The target was an anti-sigma factor antagonist from Streptomyces, a member of a protein family that helps regulate bacterial transcription.

Target sequence: MGISDPSFGLRHRVVEGLTVLTLHGELDAWADQELEPCLREFLDRSGSDVVVDLRQVTFLDAGGLRLLVRIRNRTAAGGRTLRLVRSAPRVWRVMALTRLDRSFTVLDALPAELEVPDDDDVPA

Starting design, a 70-residue minibinder: PYGYELVAREDEDMDDGGPVYVVVLYVYDENGQMVFIFFREVSDLEDEEEVERAKEEVIEEFEIWLKRNQ

Computed backbone of the complex, before any changes:
């Protein structure tokens, strides 16, 4: 176990042909840099539509917004749909301030059929 | 080559009902697709020194980004 435990992370799963990406923690420039290779590799392999769940994100700044833009552009390049599940209002404010929220299809909640029964079982 | 749009604007109440002010730089690719974003909050749009400093900061970040993405 040589992996450090950063203040952010990504989990992914496929449910009924959809890819669900769950982001958590503080999404900033460091998160953008560290997660980009994993997201690129994963999104290039997957042909499925994507839902990004932001409900567990605790902080979001310009670096985190850049991460979301990368996800959108790579998903769109494959002709796939992308939806975001809205984060808490205080975290969501930068999406509104920059009007980046207008570039996404936003859900108020993750549909029940996509919920993870136990987060402890989802790999990193 | 990348283009950009630089905007300084007031936004409404997010949390506690007060106005919020931002300087935002949107980066676009050749096809007009937004590919990156930089921003700074400022305390008041009438504070010209703060607003100009915020503009300089986002432009500087954009220029650094450009060098890395050539």

The site on the target was mostly helical. One stretch supplied A62, L65, R66, V69, R72 and N73, and another supplied P89, R90, W92, R93, V94, A96, L97, T98 and L100, with D61 and R99 in adjoining loops. The binder faced this surface with three strands and their connecting loops.

Every gain, loss or lack of change described here is a computational estimate, as is every structure, and none was measured. Each trial made one or more swaps in the binder and was compared with the reference, meaning the best design up to that point.

## Trial 1: I37->K and E41->R

Both swaps lay in the binder's third strand, where I37 rested on target T98, and E41 formed a salt bridge with target R93 and touched L97. Predicted binding was far weaker, and the variant could not be placed reliably on the target. Lysine probably brought charge into a largely nonpolar patch while arginine faced another arginine, but their separate costs were unknown.

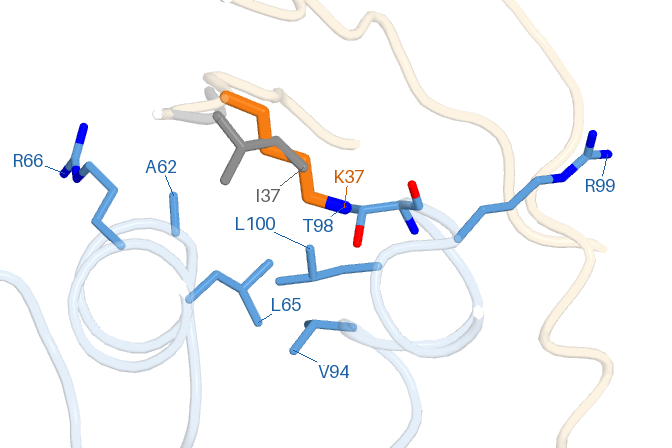
I37->K laid onto the reference pose near target L65, T98 and L100, with the old side chain gray, the new one orange and target residues blue. Here and below, any dashes link polar atoms that lie close in one sampled model; a bond that most other predictions lack is treated as absent in the text.

## Trial 2: R9->P and I37->A

Binder R9, in the first strand, hydrogen-bonded to the backbone of target L97 and lay against R99 despite their like charges. Binder I37 touched target T98. This variant was predicted to bind far worse, with no dependable binding mode. Proline lacks arginine's hydrogen-bond donors and disrupts strands, while alanine offers little packing surface, so either swap could have been responsible.

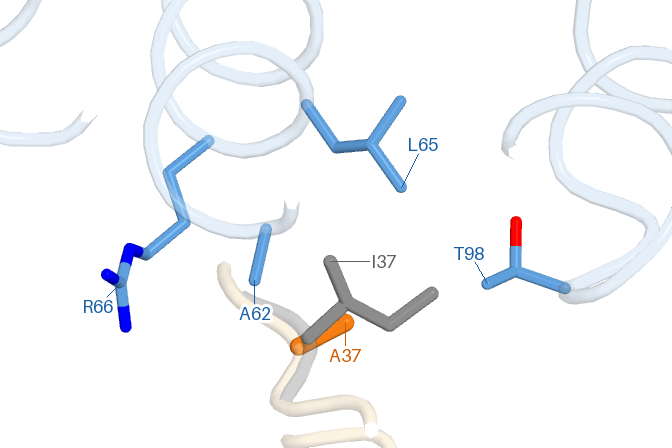
I37->A overlaid on the reference pose, with target A62, L65, R66 and T98.

## Trial 3: D11->R

In the binder's first strand, D11 lay against target L97. The swap weakened predicted binding and left the new contacts uncertain. A plausible reason was the charge reversal, which put a positive side chain on a face already approaching target R93 and R99.

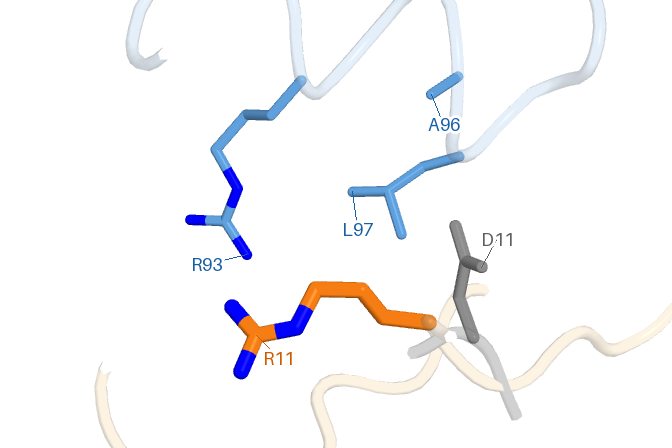
D11->R beside target R93, A96 and L97.

## Trial 4: E41->D

This swap shortened binder E41, the third-strand partner of target R93 and L97, by one methylene group. The variant was predicted to bind worse, and its placement was unresolved. Since the charge was unchanged, reach may have mattered, although aspartate also tends to suit strands less well than glutamate.

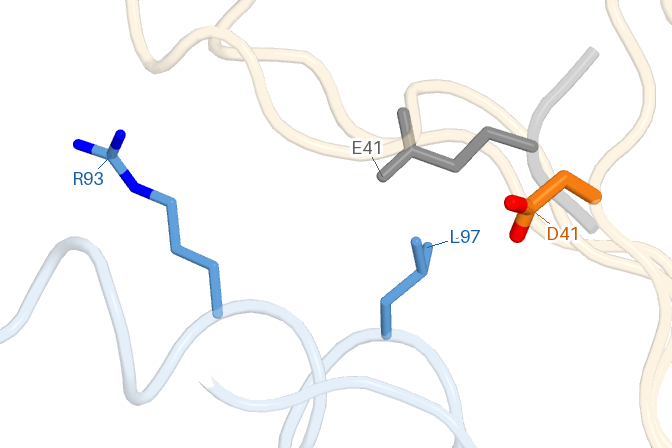
E41->D with target R93 and L97.

## Trial 5: V35->N

Binder V35, in the third strand, only grazed target V69 and N73. Predicted binding was weaker with asparagine, so the starting design remained the reference. No trustworthy arrangement emerged, and such light contacts explained little. Valine's branched side chain favors strands, so its contribution may have been to the binder's own shape.

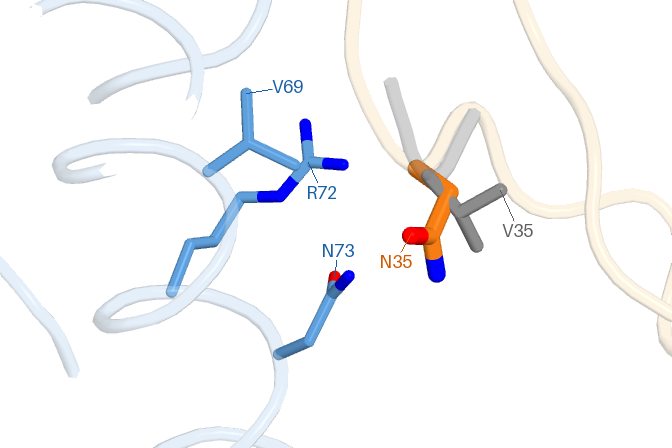
V35->N near target V69, R72 and N73.

## Trial 6: D15->T

D15 sat in the loop after the binder's first strand, against target R90. With threonine the design was predicted to bind better, and it became the reference. T15 only brushed target P89, R90 and R93, so the contacts offered no clear explanation. A negative charge was apparently unnecessary here, even beside two arginines.

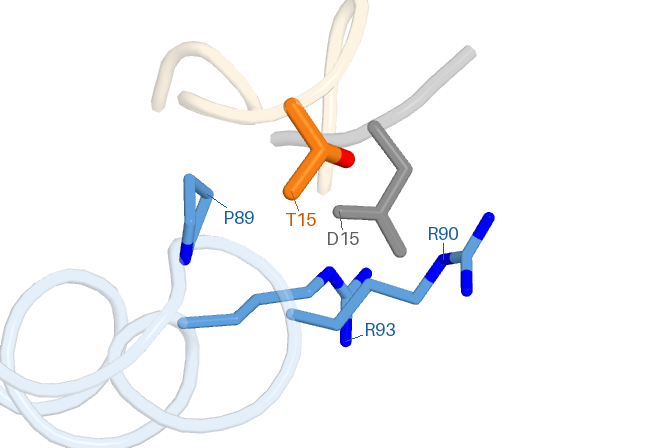
D15->T with target P89, R90 and R93.

## Trial 7: Y4->I

Binder Y4 belonged to the first strand and had no consistent contact with the target. Replacing it made predicted binding weaker. I4 had no consistent contact either, but binder D13 lost a salt bridge to target R93 and binder M14 left target P89, while binder V24 gained contact with target T98. The swap may have acted indirectly, by altering the binder's internal packing.

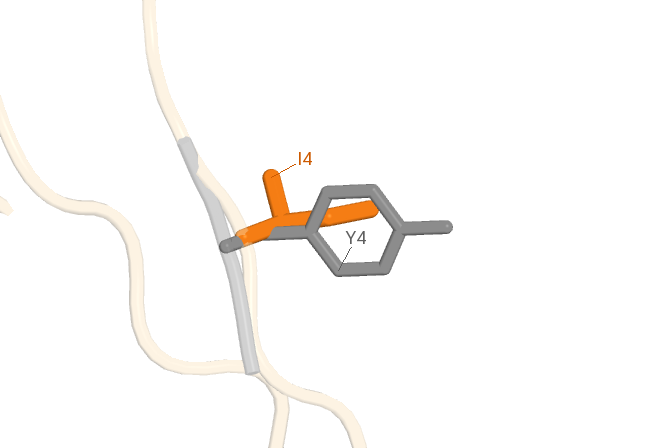
Y4->I, with no target residue close enough to be drawn.

## Trial 8: D11->E

In the current reference, binder D11 formed a salt bridge with target R99. Lengthening it to glutamate strengthened predicted binding, and the swap was carried forward. E11 kept the bridge and also packed against target L97 and R99, while binder V24 met target T98. The extra methylene probably let one side chain combine charge pairing with packing, consistent with the poorer result for arginine here.

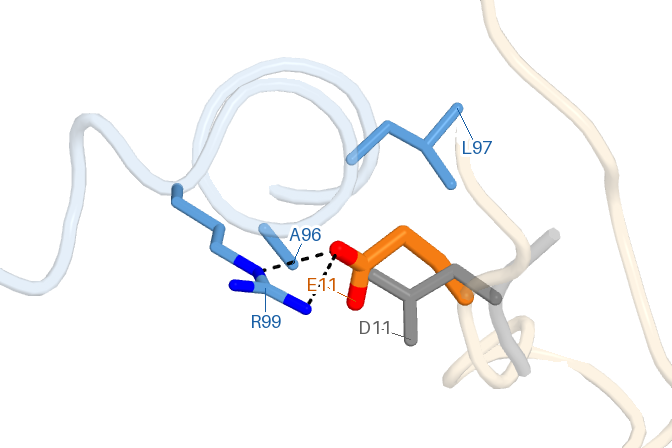
D11->E beside target A96, L97 and R99.

## Trial 9: V22->F

V22 projected from the binder's second strand onto target L97. The phenylalanine variant was predicted to bind far worse, and no convincing complex was obtained. Both side chains are hydrophobic, so size or shape was the likely problem: with several binder residues already gathered around target L97, a ring may not have fitted.

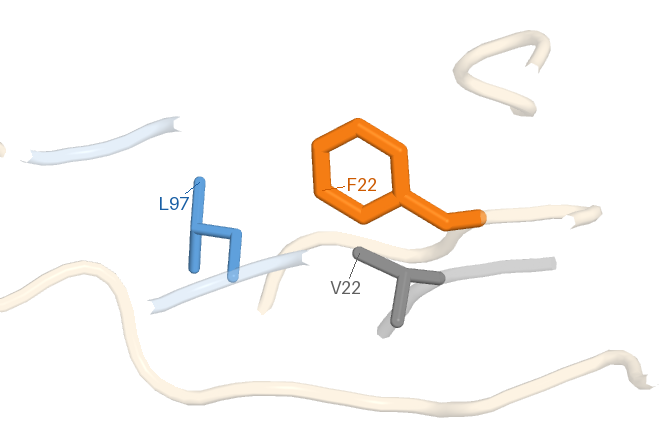
V22->F next to target L97.

## Trial 10: M34->K

Binder M34, in the loop before the third strand, touched target L100 and made a backbone hydrogen bond to target N73. Predicted binding became far weaker, and the lysine's contacts could not be assigned. Lysine resembles methionine in length, but its charge was probably unwelcome among target V69, L100 and the nearby arginines.

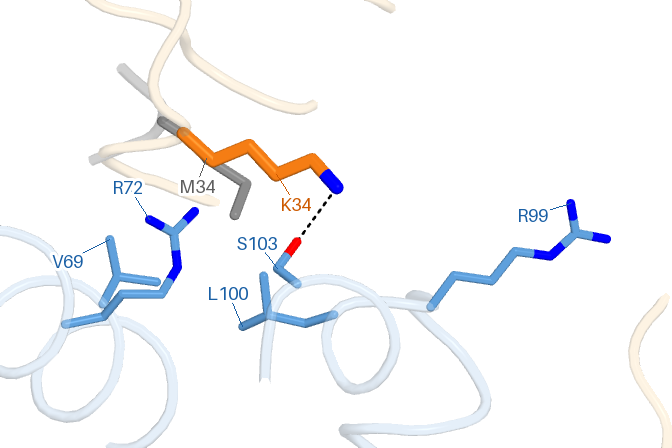
M34->K among target V69, R72, R99 and L100.

## Trial 11: M34->H

Histidine next replaced the same binder methionine, which contacted target L100 and N73. This design was also predicted to bind far worse. The backbone of H34 bonded to target R72 instead, the L100 contact disappeared, and binder Q33 came away from target N73. A rigid, polar ring may have been a poor match for this partly nonpolar spot.

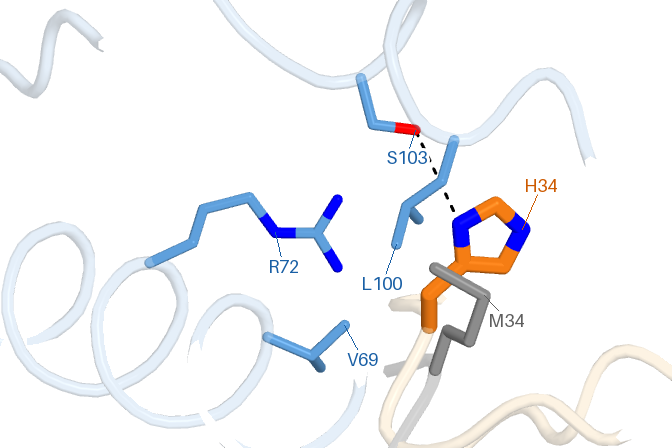
M34->H with target V69, R72 and L100.

## Trial 12: T15->L

T15, in the binder's loop, made only glancing contact with target P89, R90 and R93. Leucine gave stronger predicted binding and entered the reference. L15 packed against all three residues, probably because it reached farther and offered more nonpolar surface than threonine or aspartate. Arginine is charged at its tip, but its hydrocarbon stem, like a proline ring, can support a hydrophobic partner.

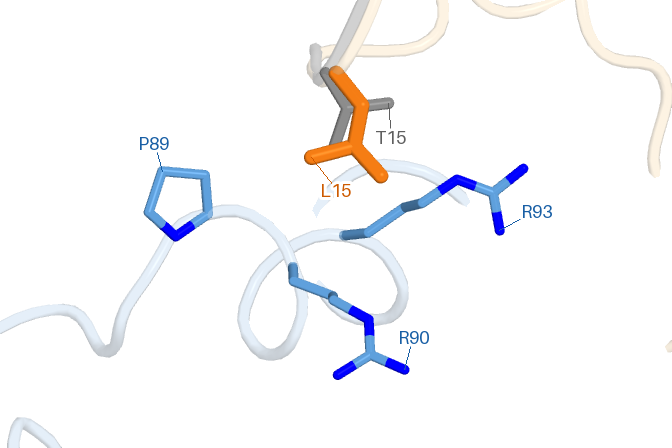
T15->L beside target P89, R90 and R93.

## Trial 13: M34->T

Binder M34 still touched target L100 and bonded through its backbone to N73. With threonine, predicted binding was essentially unchanged, and methionine stayed. The T34 backbone bonded to target R72, and binder Q33 left target N73. Elsewhere, binder Y26 packed against target T98 and binder N69 hydrogen-bonded to target R66.

Histidine had lost the same contacts at far greater cost, so those losses alone seemed not to decide the outcome. Threonine may have been easier to accommodate, or the new contacts may have compensated.

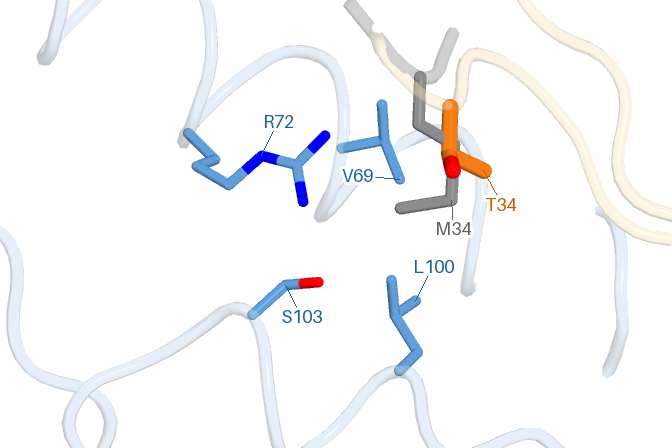
M34->T near target V69, R72 and L100.

## Trial 14: F36->M

In the binder's third strand, F36 leaned on target R66. The methionine variant was predicted to bind better and took over as the reference. M36 touched both A62 and R66 of the target, and that arginine also gained packing from binder W65 and a hydrogen bond from binder N69. A flexible chain in place of a ring perhaps let these neighbors settle closer.

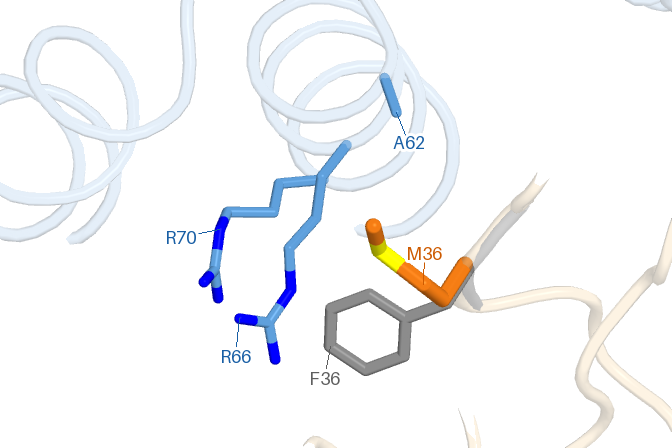
F36->M with target A62, R66 and R70.

## Trial 15: M34->L and F38->D

By now, binder M34 retained only its backbone hydrogen bond to target N73, and binder F38, in the third strand, had no lasting target contact. Together the swaps made predicted binding stronger, and both were kept.

L34 preserved the hydrogen bond and packed against target V69, while D38 formed a salt bridge with target R66. That arginine also bonded to the backbone of binder I37 but lost binder W65 and N69, and binder M36 left target A62. The gain could have come from the nonpolar packing, the charge pair or both, since neither swap was tried alone.

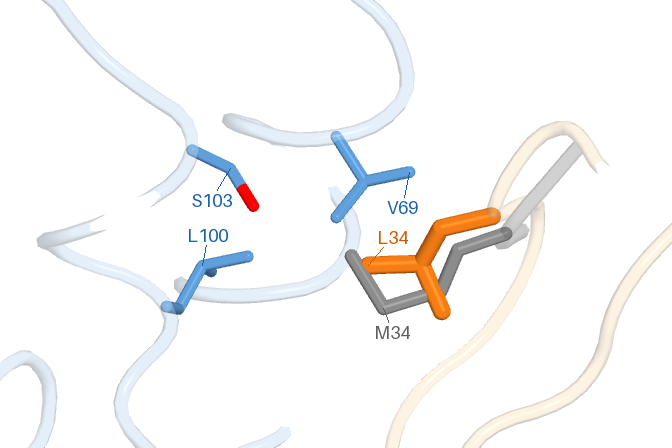
M34->L near target V69, L100 and S103.

## Trial 16: E11->K and V22->S

Binder E11 paired with target R99 and, like binder V22, lay against target L97. Predicted binding was far weaker after the double swap. The binder shifted: K11 touched target A96 and L97 without a salt bridge, and S22 hydrogen-bonded to the L97 backbone. Binder R9 lost its bonds to the backbone of target L97 and T98, and binder D13 no longer packed against target R93. Charge reversal and lost hydrophobic cover were both plausible causes, but could not be separated.

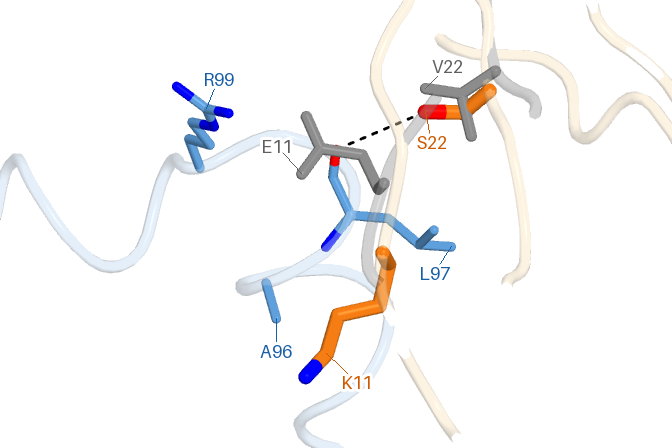
E11->K and V22->S with target A96, L97 and R99.

## Trial 17: Q33->S

Binder Q33, a loop residue, rested against target N73. The serine variant was predicted to bind about equally well, and the reference was retained. S33 made no persistent contact with the target, suggesting that the glutamine's packing had contributed little.

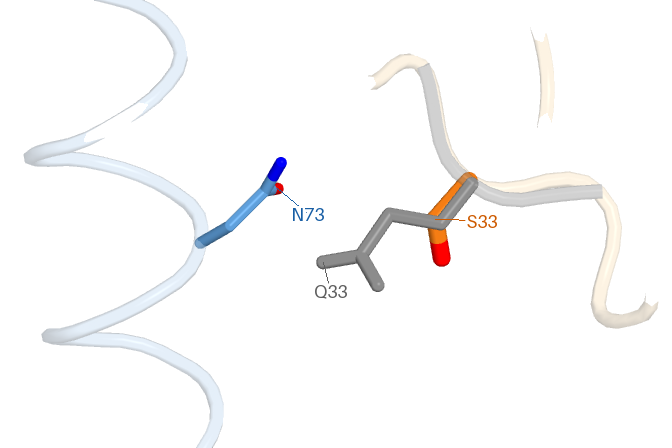
Q33->S beside target N73.

## The best design and what the predictions favored

The best design came from trial 15 and carried D11->E, D15->L (by way of threonine), M34->L, F36->M and F38->D. It was predicted to bind far better than the start, with a confidently modelled interface.

Final sequence: PYGYELVAREEEDMLDGGPVYVVVLYVYDENGQLVMIDFREVSDLEDEEEVERAKEEVIEEFEIWLKRNQ

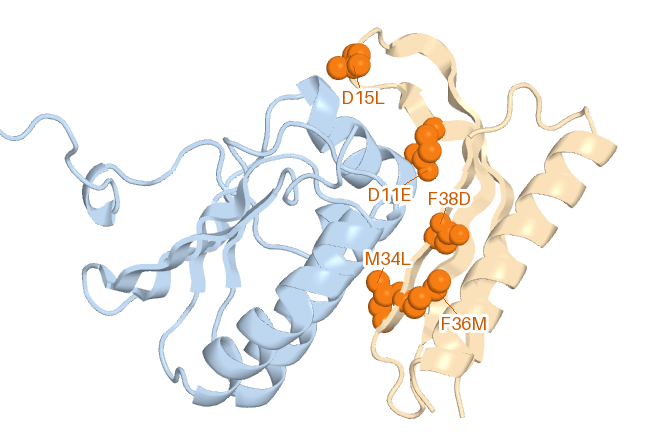
The whole final complex, with the target pale blue, the binder pale orange and side chains that differ from the start as orange spheres.

The predictions favored a nonpolar center carried on strands. Binder V20 and V22 covered target L97, binder V24 met T98, binder I37 lay on L65 and L100, and binder F39 touched A62, L65, V94 and T98. Binder R9 and Y26 added hydrogen bonds to the target's backbone. Of these positions only 22 was varied alone, so the other roles rested mainly on modelled contacts.

Around that center, the favored design paired acids with the target's arginines: E11 with R99, D13 and E41 with R93, and D38 with R66. Glutamate was preferred to aspartate at binder positions 11 and 41. Nonpolar side chains also suited some spots beside arginines, with leucine favored at binder position 15 and methionine at 36. Binder position 34 accommodated methionine, threonine or, alongside D38, leucine.

In the binder, the predictions argued against positive charge at 11, lysine or histidine at 34 and a bulky ring at 22. They also counseled care with strand residues such as Y4 and V35, whose replacement weakened predicted binding although they had little or no contact with the target.